Student: The target is a DsrE family protein from Acetobacter: MSHPETEKADTNRGLAFFLCDNDFNRLHSAFMLAASALAMNRKVILFATGLGTKTLCREDRFDAAWQAAEAGLTAQGIATMATLREMIVAMHADLLVCETGLRRTGLKAEDMIEGVKIVGIPTFLDLSHDYKVITF

The starting nanobody, numbered sequentially along its chain, is: QVQLQESGGGLVQAGGSLRLSCAASGSIADALLATWYRQAPGKQREWVATMKFNGTTFYASSVEGRFTLSRDNAKNTVYLQMNSLKPEDTAVYYCNLLKDWFEYWGQGTQVTVSS

Backbone model:
């Protein structure tokens, strides 16, 4: 059986995603990794800032280019951003946006999906101190 | 490619039970997530229940305590046991697997709960 004193299975580091790019393909890869980590019982923080802030907005705030990219994923049977975002919420990822990211994108707090908290980079650094940080 | 087929839907009186099955044409043991969704006419698709890779399950608050998700890897089948059914549970139920960056959908099975 496991060796509690030497086994690290229950102490796997969380993943903290620093999302600052608005490129759909990069964001899709980030969300695939985040959803996979959550599915494997790792803690996940998503911190969206800069132009990446849009990734945590309500779906009705996405433009035609986003919808076209989604359709492409569906046609290939690849997991869509809608599915990934829903699972990330359902699996209780910590969802954070930066105030300056809202300002840069013209988005407001009410445009964010449920459960998003508005914080600054110092709060993100504090919450993620034991996490592996990944930037997209 | 994995194909999914839902079955077990039907008409049931309020308070009754149904068991939905989602049979996969390939292995489900390595799926990251197995999920049931439902969609009532004129409404958006709603998440119902998900099973993680290690078998851990979790549920929408509207069904928790009434619905139970399980699987049989030998039969490549995921089950949704639905108890204490209510008219608001009426919907088409869809099975979804997330496997190897792909998502697979079944065609859906109708559940109708009469008062």

Tutor: All structures and outcomes here are model predictions, untested by experiment.

Student: Does the first trial, L32I+L33R, make a better or a worse binder?

Tutor: A far worse one, by prediction. In the starting design, our baseline, CDR1 Leu32 rests on the target's Ser36, Ala39 and Met40, and Leu33 on its Ala39, Met87 and Met91. The variant has no reliable pose. A charge may be unwelcome among those methionines, but either substitution could be responsible.

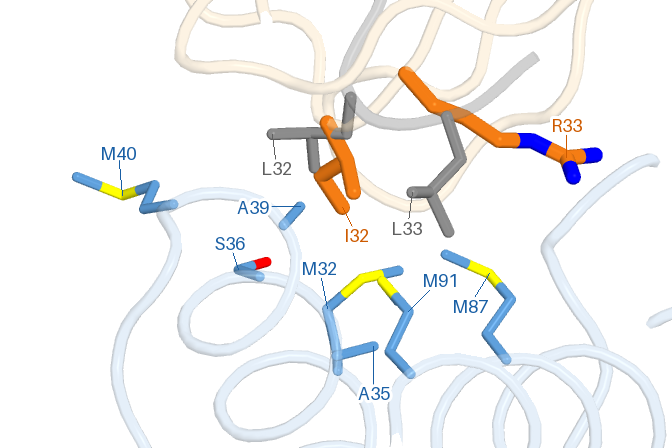
L32I+L33R near target Ala39, Met40, Met87 and Met91, with old side chains gray, new ones orange and target residues blue. Only one of the repeated predictions is pictured each time, with dashes for its possible hydrogen bonds; the discussion ignores those that don't recur across predictions.

Student: How does T50W+F58V affect recognition of the target?

Tutor: Predicted recognition suffers. In CDR2, Thr50 only grazes target Met87, whereas tryptophan packs against Met87 and Ala90. However, valine gives up Phe58's hold on target Ala90 and Met91, perhaps because it is too short.

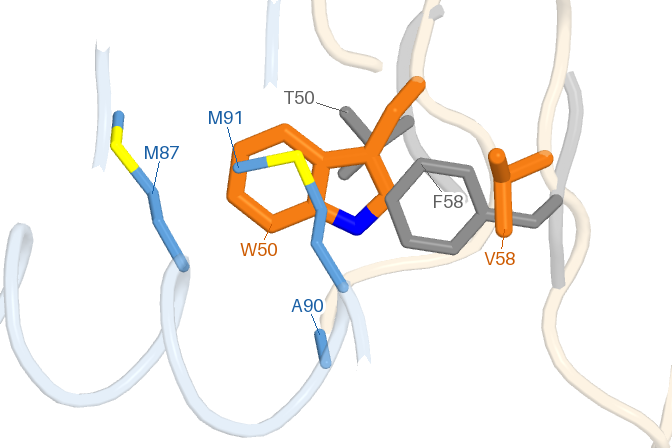
T50W+F58V beside target Met87, Ala90 and Met91.

Student: Is binding diminished in N54S+E103L?

Tutor: No, it is predicted to stay about level, and the baseline stands. Ser54 keeps Asn54's hydrogen bond to target Asn41 and adds a backbone bond to Ala39. In CDR3, leucine loses Glu103's hydrogen bonds to target Thr80 and Thr83, but still packs on Ala79 and Thr83 and bonds to Gly77 through its backbone. Gains and losses may cancel.

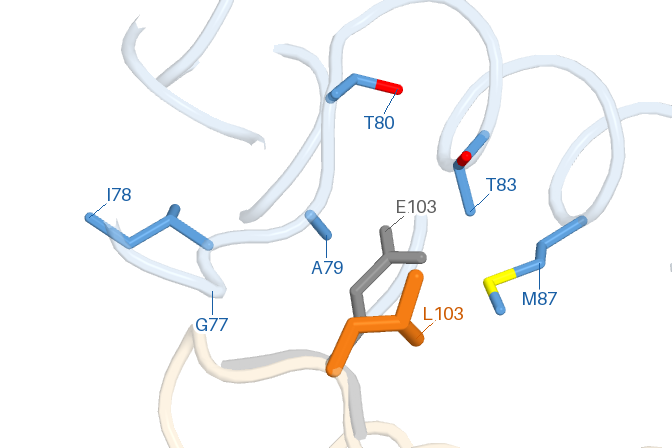
E103L with target Gly77, Ala79, Thr80 and Thr83.

Student: Does L32F+E103H bind more or less avidly than the baseline?

Tutor: Far less avidly, the model suggests, and no dependable pose emerges. Rigid rings replace both the leucine against target Ser36, Ala39 and Met40 and the glutamate bonded to Thr80 and Thr83. Either might fit poorly.

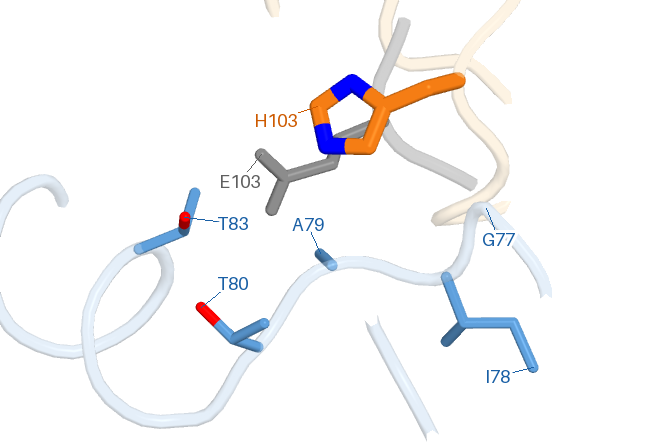
E103H near target Gly77, Thr80 and Thr83.

Student: How does L32Y+L98D compare with the baseline in affinity?

Tutor: Its computed affinity falls far short, with no trustworthy pose. Tyrosine adds bulk at binder position 32. CDR3 Leu98 only brushes target Ala79 and Leu84, but aspartate could be costly there, since a charge loses its water beside such nonpolar groups.

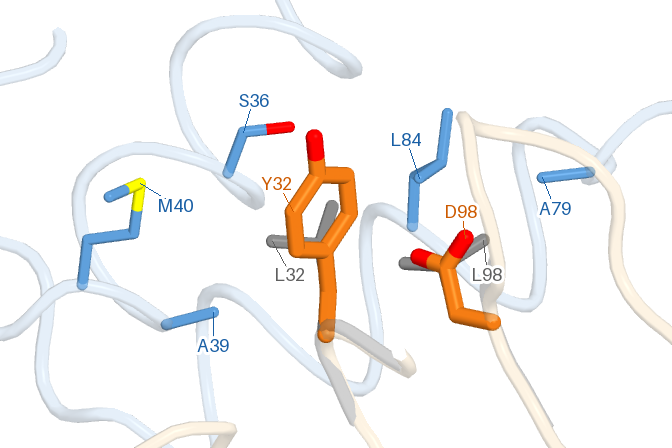
L32Y+L98D laid onto the baseline pose, near target Ser36, Ala39, Met40, Ala79 and Leu84.

Student: Does L32M+F58W favour binding or disfavour it?

Tutor: The prediction strongly disfavours it. Both side chains stay hydrophobic, yet the pose becomes uncertain. Methionine reaches further than Leu32, and tryptophan is broader than Phe58 on target Ala90 and Met91, so shape may be the difficulty.

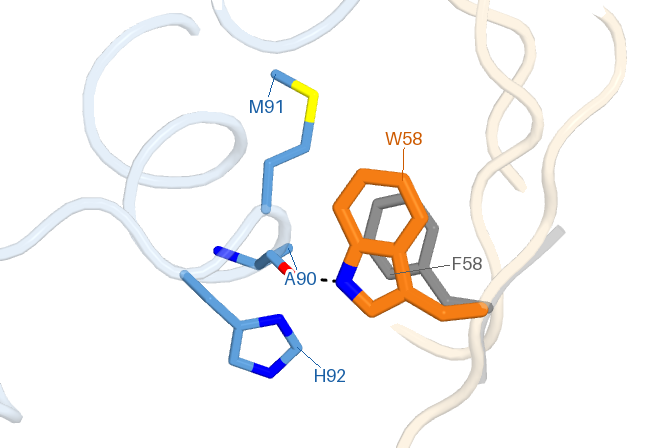
F58W beside target Ala90, Met91 and His92.

Student: Is L33Q+F102L a better or a worse binder?

Tutor: Much worse in the model, which cannot place it reliably. Glutamine brings a polar amide to Leu33's nonpolar patch, while leucine removes the CDR3 ring lying on target Gly77 and Ile78. I suspect the glutamine, though this trial cannot separate them.

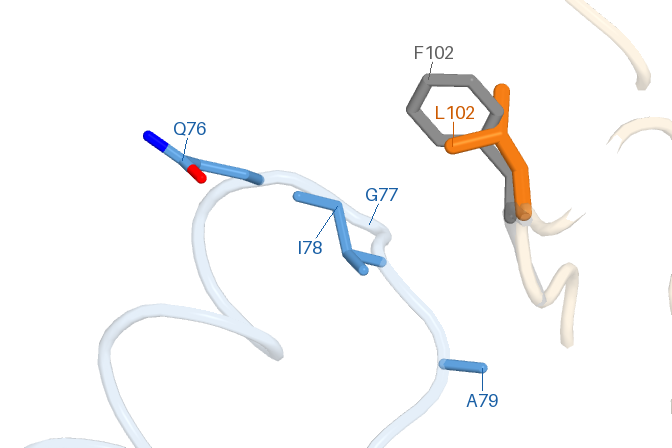
F102L laid onto the baseline pose, by target Gly77 and Ile78.

Student: What does K52W+N54Q do to recognition?

Tutor: Modelled recognition suffers badly, leaving no credible pose. CDR2 Lys52 packs on target Ala39 and Met91 and hydrogen-bonds to Asn41 and the Leu38 backbone. Tryptophan probably cannot copy that slender chain with its polar tip, and glutamine lengthens the binder's other link to Asn41.

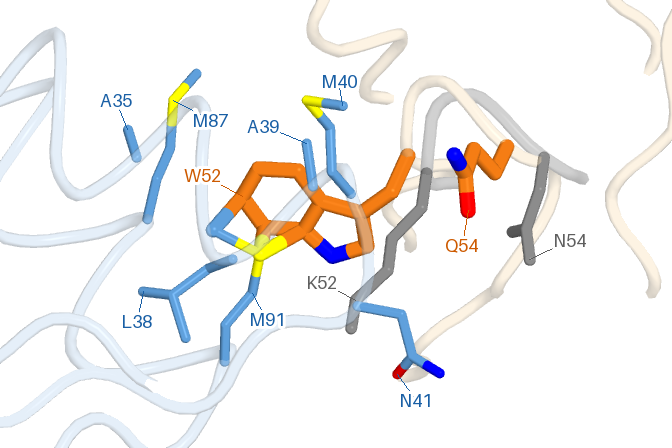
K52W+N54Q around target Leu38, Ala39, Asn41 and Met91.

Student: Is binding diminished with K52F+W101R?

Tutor: Yes, predicted binding drops sharply, and the pose is unresolved. Phenylalanine cannot donate Lys52's hydrogen bonds. Arginine replaces CDR3 Trp101, which covers target His28, Ser29 and Met32 and bonds to Ala79 through its backbone. Either change could remove an anchor.

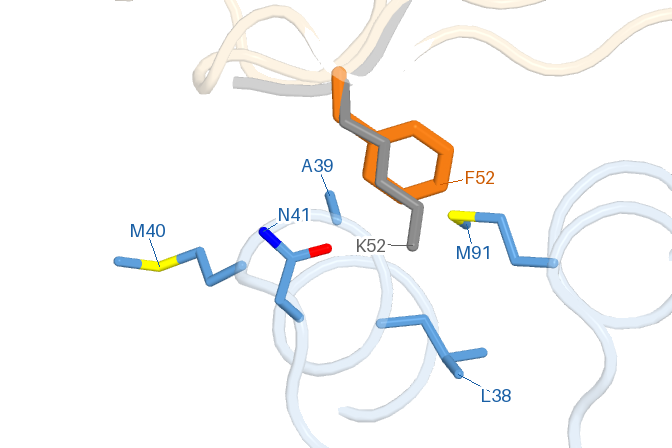
K52F laid onto the baseline pose, near target Leu38, Asn41 and Met91.

Student: Does L32V alone bind more or less avidly?

Tutor: More avidly, by prediction, so it becomes the baseline. Valine merely skims target Ala39, giving up leucine's packing. Elsewhere, binder Thr50 settles on target Met87 and Phe58 reaches His92, while Leu33 and Trp101 lose some contacts. The binder may sit slightly differently, but the contacts don't clearly explain the gain.

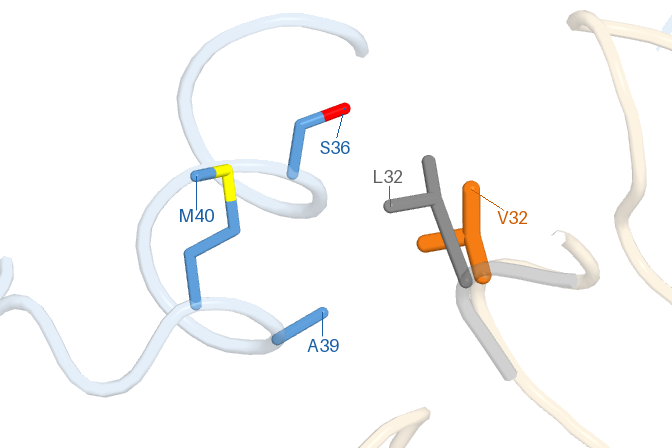
L32V facing target Ser36, Ala39 and Met40.

Student: How does T50S+F58L compare with this baseline?

Tutor: It falls short in expected affinity. Serine lacks Thr50's methyl group and loses target Met87. Leu58 keeps target Met91 but not His92. Thinner packing at the two sites plausibly outweighs the contacts CDR3 gains.

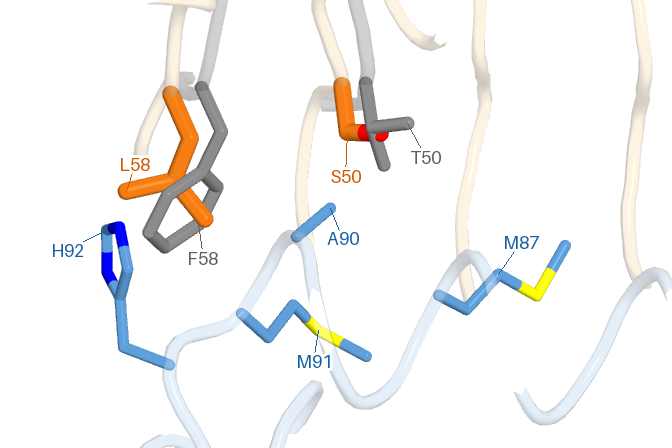
T50S+F58L beside target Met87, Met91 and His92.

Student: Does V32S+F58I favour binding?

Tutor: It does in the model, and both substitutions carry forward. Ser32 makes no lasting contact, while Ile58 packs on target Ala90 and Met91 instead of Met91 and His92. Binder Thr56 also gains a hydrogen bond to target Asn41. Isoleucine's shape may suit this spot, though its contribution isn't isolated.

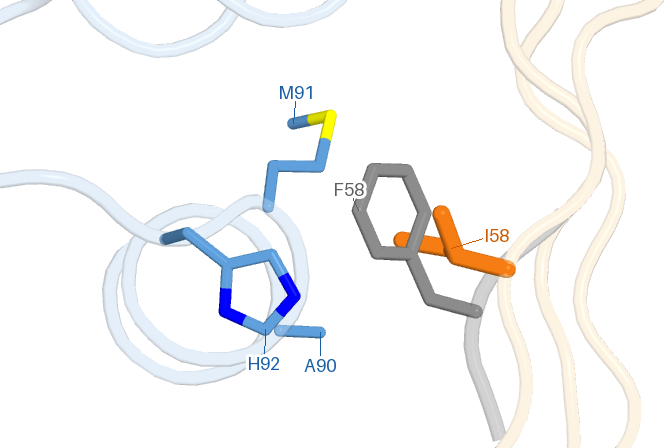
F58I with target Ala90, Met91 and His92.

Student: Does T50D+F102K make the binder better or worse?

Tutor: Far worse, computationally. Thr50 lightly touches target Met87; aspartate instead grazes Ala90 and Met91, and binder Ile58 loses Ala90. Lysine trades Phe102's contact with target Ile78 for Gly77. A carboxylate beside the hydrophobic patch is a plausible but unproven cause.

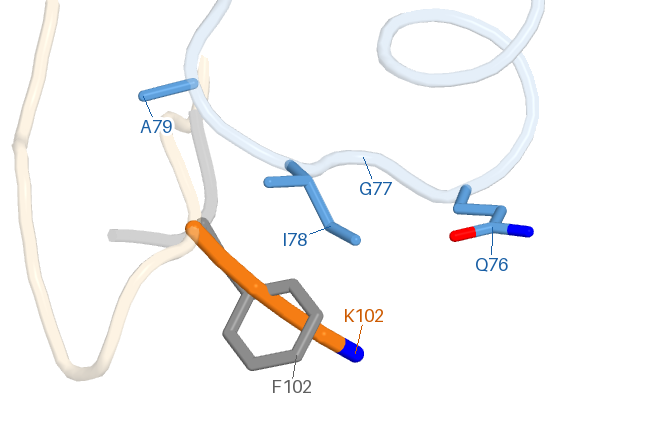
F102K near target Gly77 and Ile78.

Student: What is the effect of S32L+N54T on recognition?

Tutor: Predicted recognition improves, giving a new baseline. Restored Leu32 packs on target Ser36 and Ala39, where serine made no steady contact. Thr54 keeps the hydrogen bond to target Asn41 and adds packing on Met40 and Asn41, as suits a side chain with both hydroxyl and methyl groups. Binder Leu33, Thr35 and Trp47 also gain target Met87. The two substitutions cannot be credited separately.

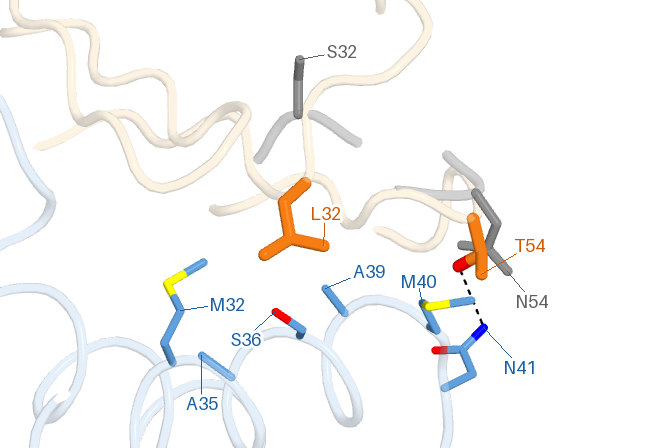
S32L+N54T along target Ser36, Ala39, Met40 and Asn41.

Student: Is binding diminished in L33I+F102R?

Tutor: Yes, according to the prediction. Ile33 touches target Ala39, Met87 and Met91 just as leucine does, but binder Thr35 and Trp47 lose Met87. Arg102 leaves target Ile78 for Gly77 and a hydrogen bond to the Gln76 backbone.

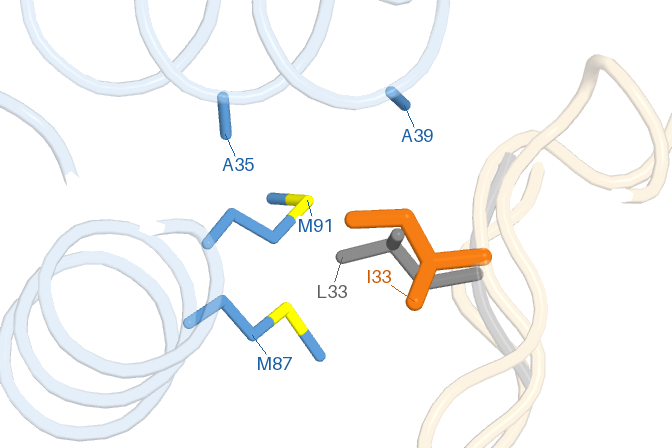
L33I among target Ala39, Met87 and Met91.

Student: Does T50N+E103Y bind more or less avidly?

Tutor: It is expected to bind far less avidly. Asparagine weakens Thr50's packing on target Met87. Tyrosine keeps the contacts with target Gly77, Ala79 and Thr83 but loses Glu103's hydrogen bonds to Thr80 and Thr83. Leu103 lost those without a net penalty, so asparagine's polarity or tyrosine's bulk may matter more.

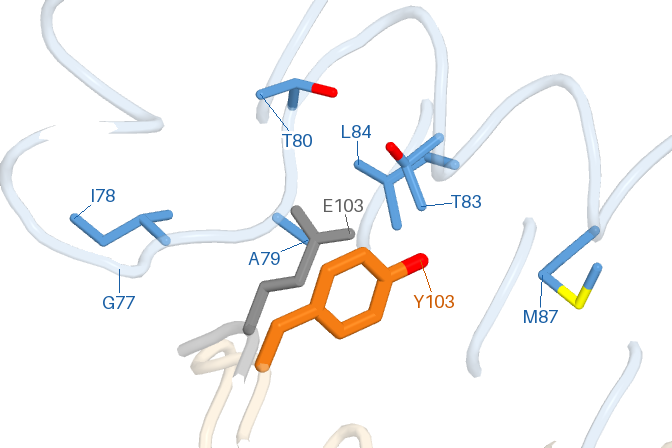
E103Y with target Gly77, Ala79, Thr80 and Thr83.

Student: How does F102R alone compare with the baseline?

Tutor: It matches closely in predicted affinity and is not kept. Arginine again swaps target Ile78 for Gly77 and the Gln76 backbone bond, while binder Glu103 loses its bond to Thr80. This points to L33I as the likely liability in the earlier pair, perhaps because its branching disturbs packing around target Met87.

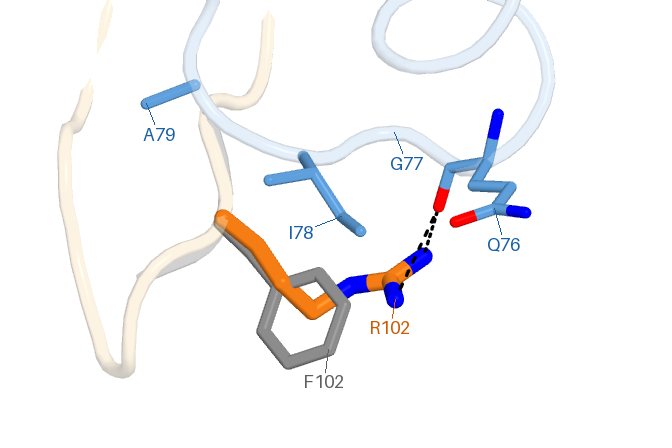
F102R beside target Gln76, Gly77 and Ile78.

Student: Which design is best overall?

Tutor: The baseline reached with S32L+N54T: QVQLQESGGGLVQAGGSLRLSCAASGSIADALLATWYRQAPGKQREWVATMKFTGTTIYASSVEGRFTLSRDNAKNTVYLQMNSLKPEDTAVYYCNLLKDWFEYWGQGTQVTVSS

Since Leu32 is restored, it differs from the start only by N54T+F58I. It is predicted to bind far better, with a confidently modelled interface.

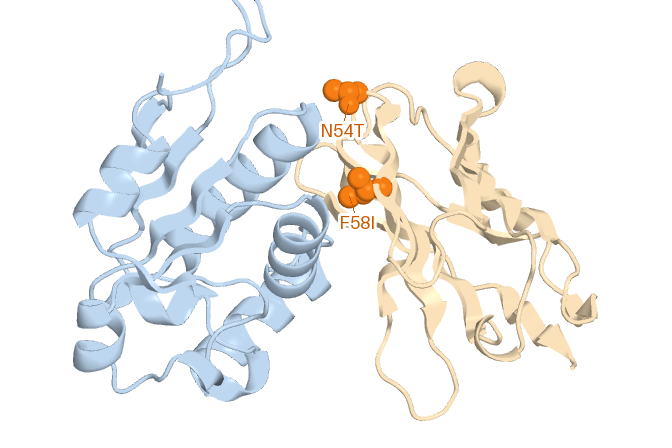
The final complex, with the target pale blue, the binder pale orange and side chains differing from the start as orange spheres.

Student: What does this target want from a binder?

Tutor: The predictions favour nonpolar cover for the target's Ala39, Met87, Ala90 and Met91, supplied by binder Leu33, Trp47, Thr50 and Ile58, with framework Tyr37 alongside and Arg45 forming a salt bridge to target Glu86. Around target Leu38 to Asn41, they favour hydrogen bonding combined with packing: a long donor in Lys52 and a compact one in Thr54, supported by Thr56.

In CDR3, they favour keeping Trp101 over target His28, Ser29 and Met32, and the backbone bonds from binder positions 101 and 103 to target Ala79 and Gly77. Glu103 adds polar bonds, though leucine is tolerated alongside N54S. Position 102 accepts phenylalanine or arginine, and leucine, valine and serine all appear at 32 in improved designs.

They argue against aromatics at binder positions 32, 52 and 103, against replacing Leu33 or Thr50, and against charge at 98. Those warnings come from paired substitutions, so each is tentative.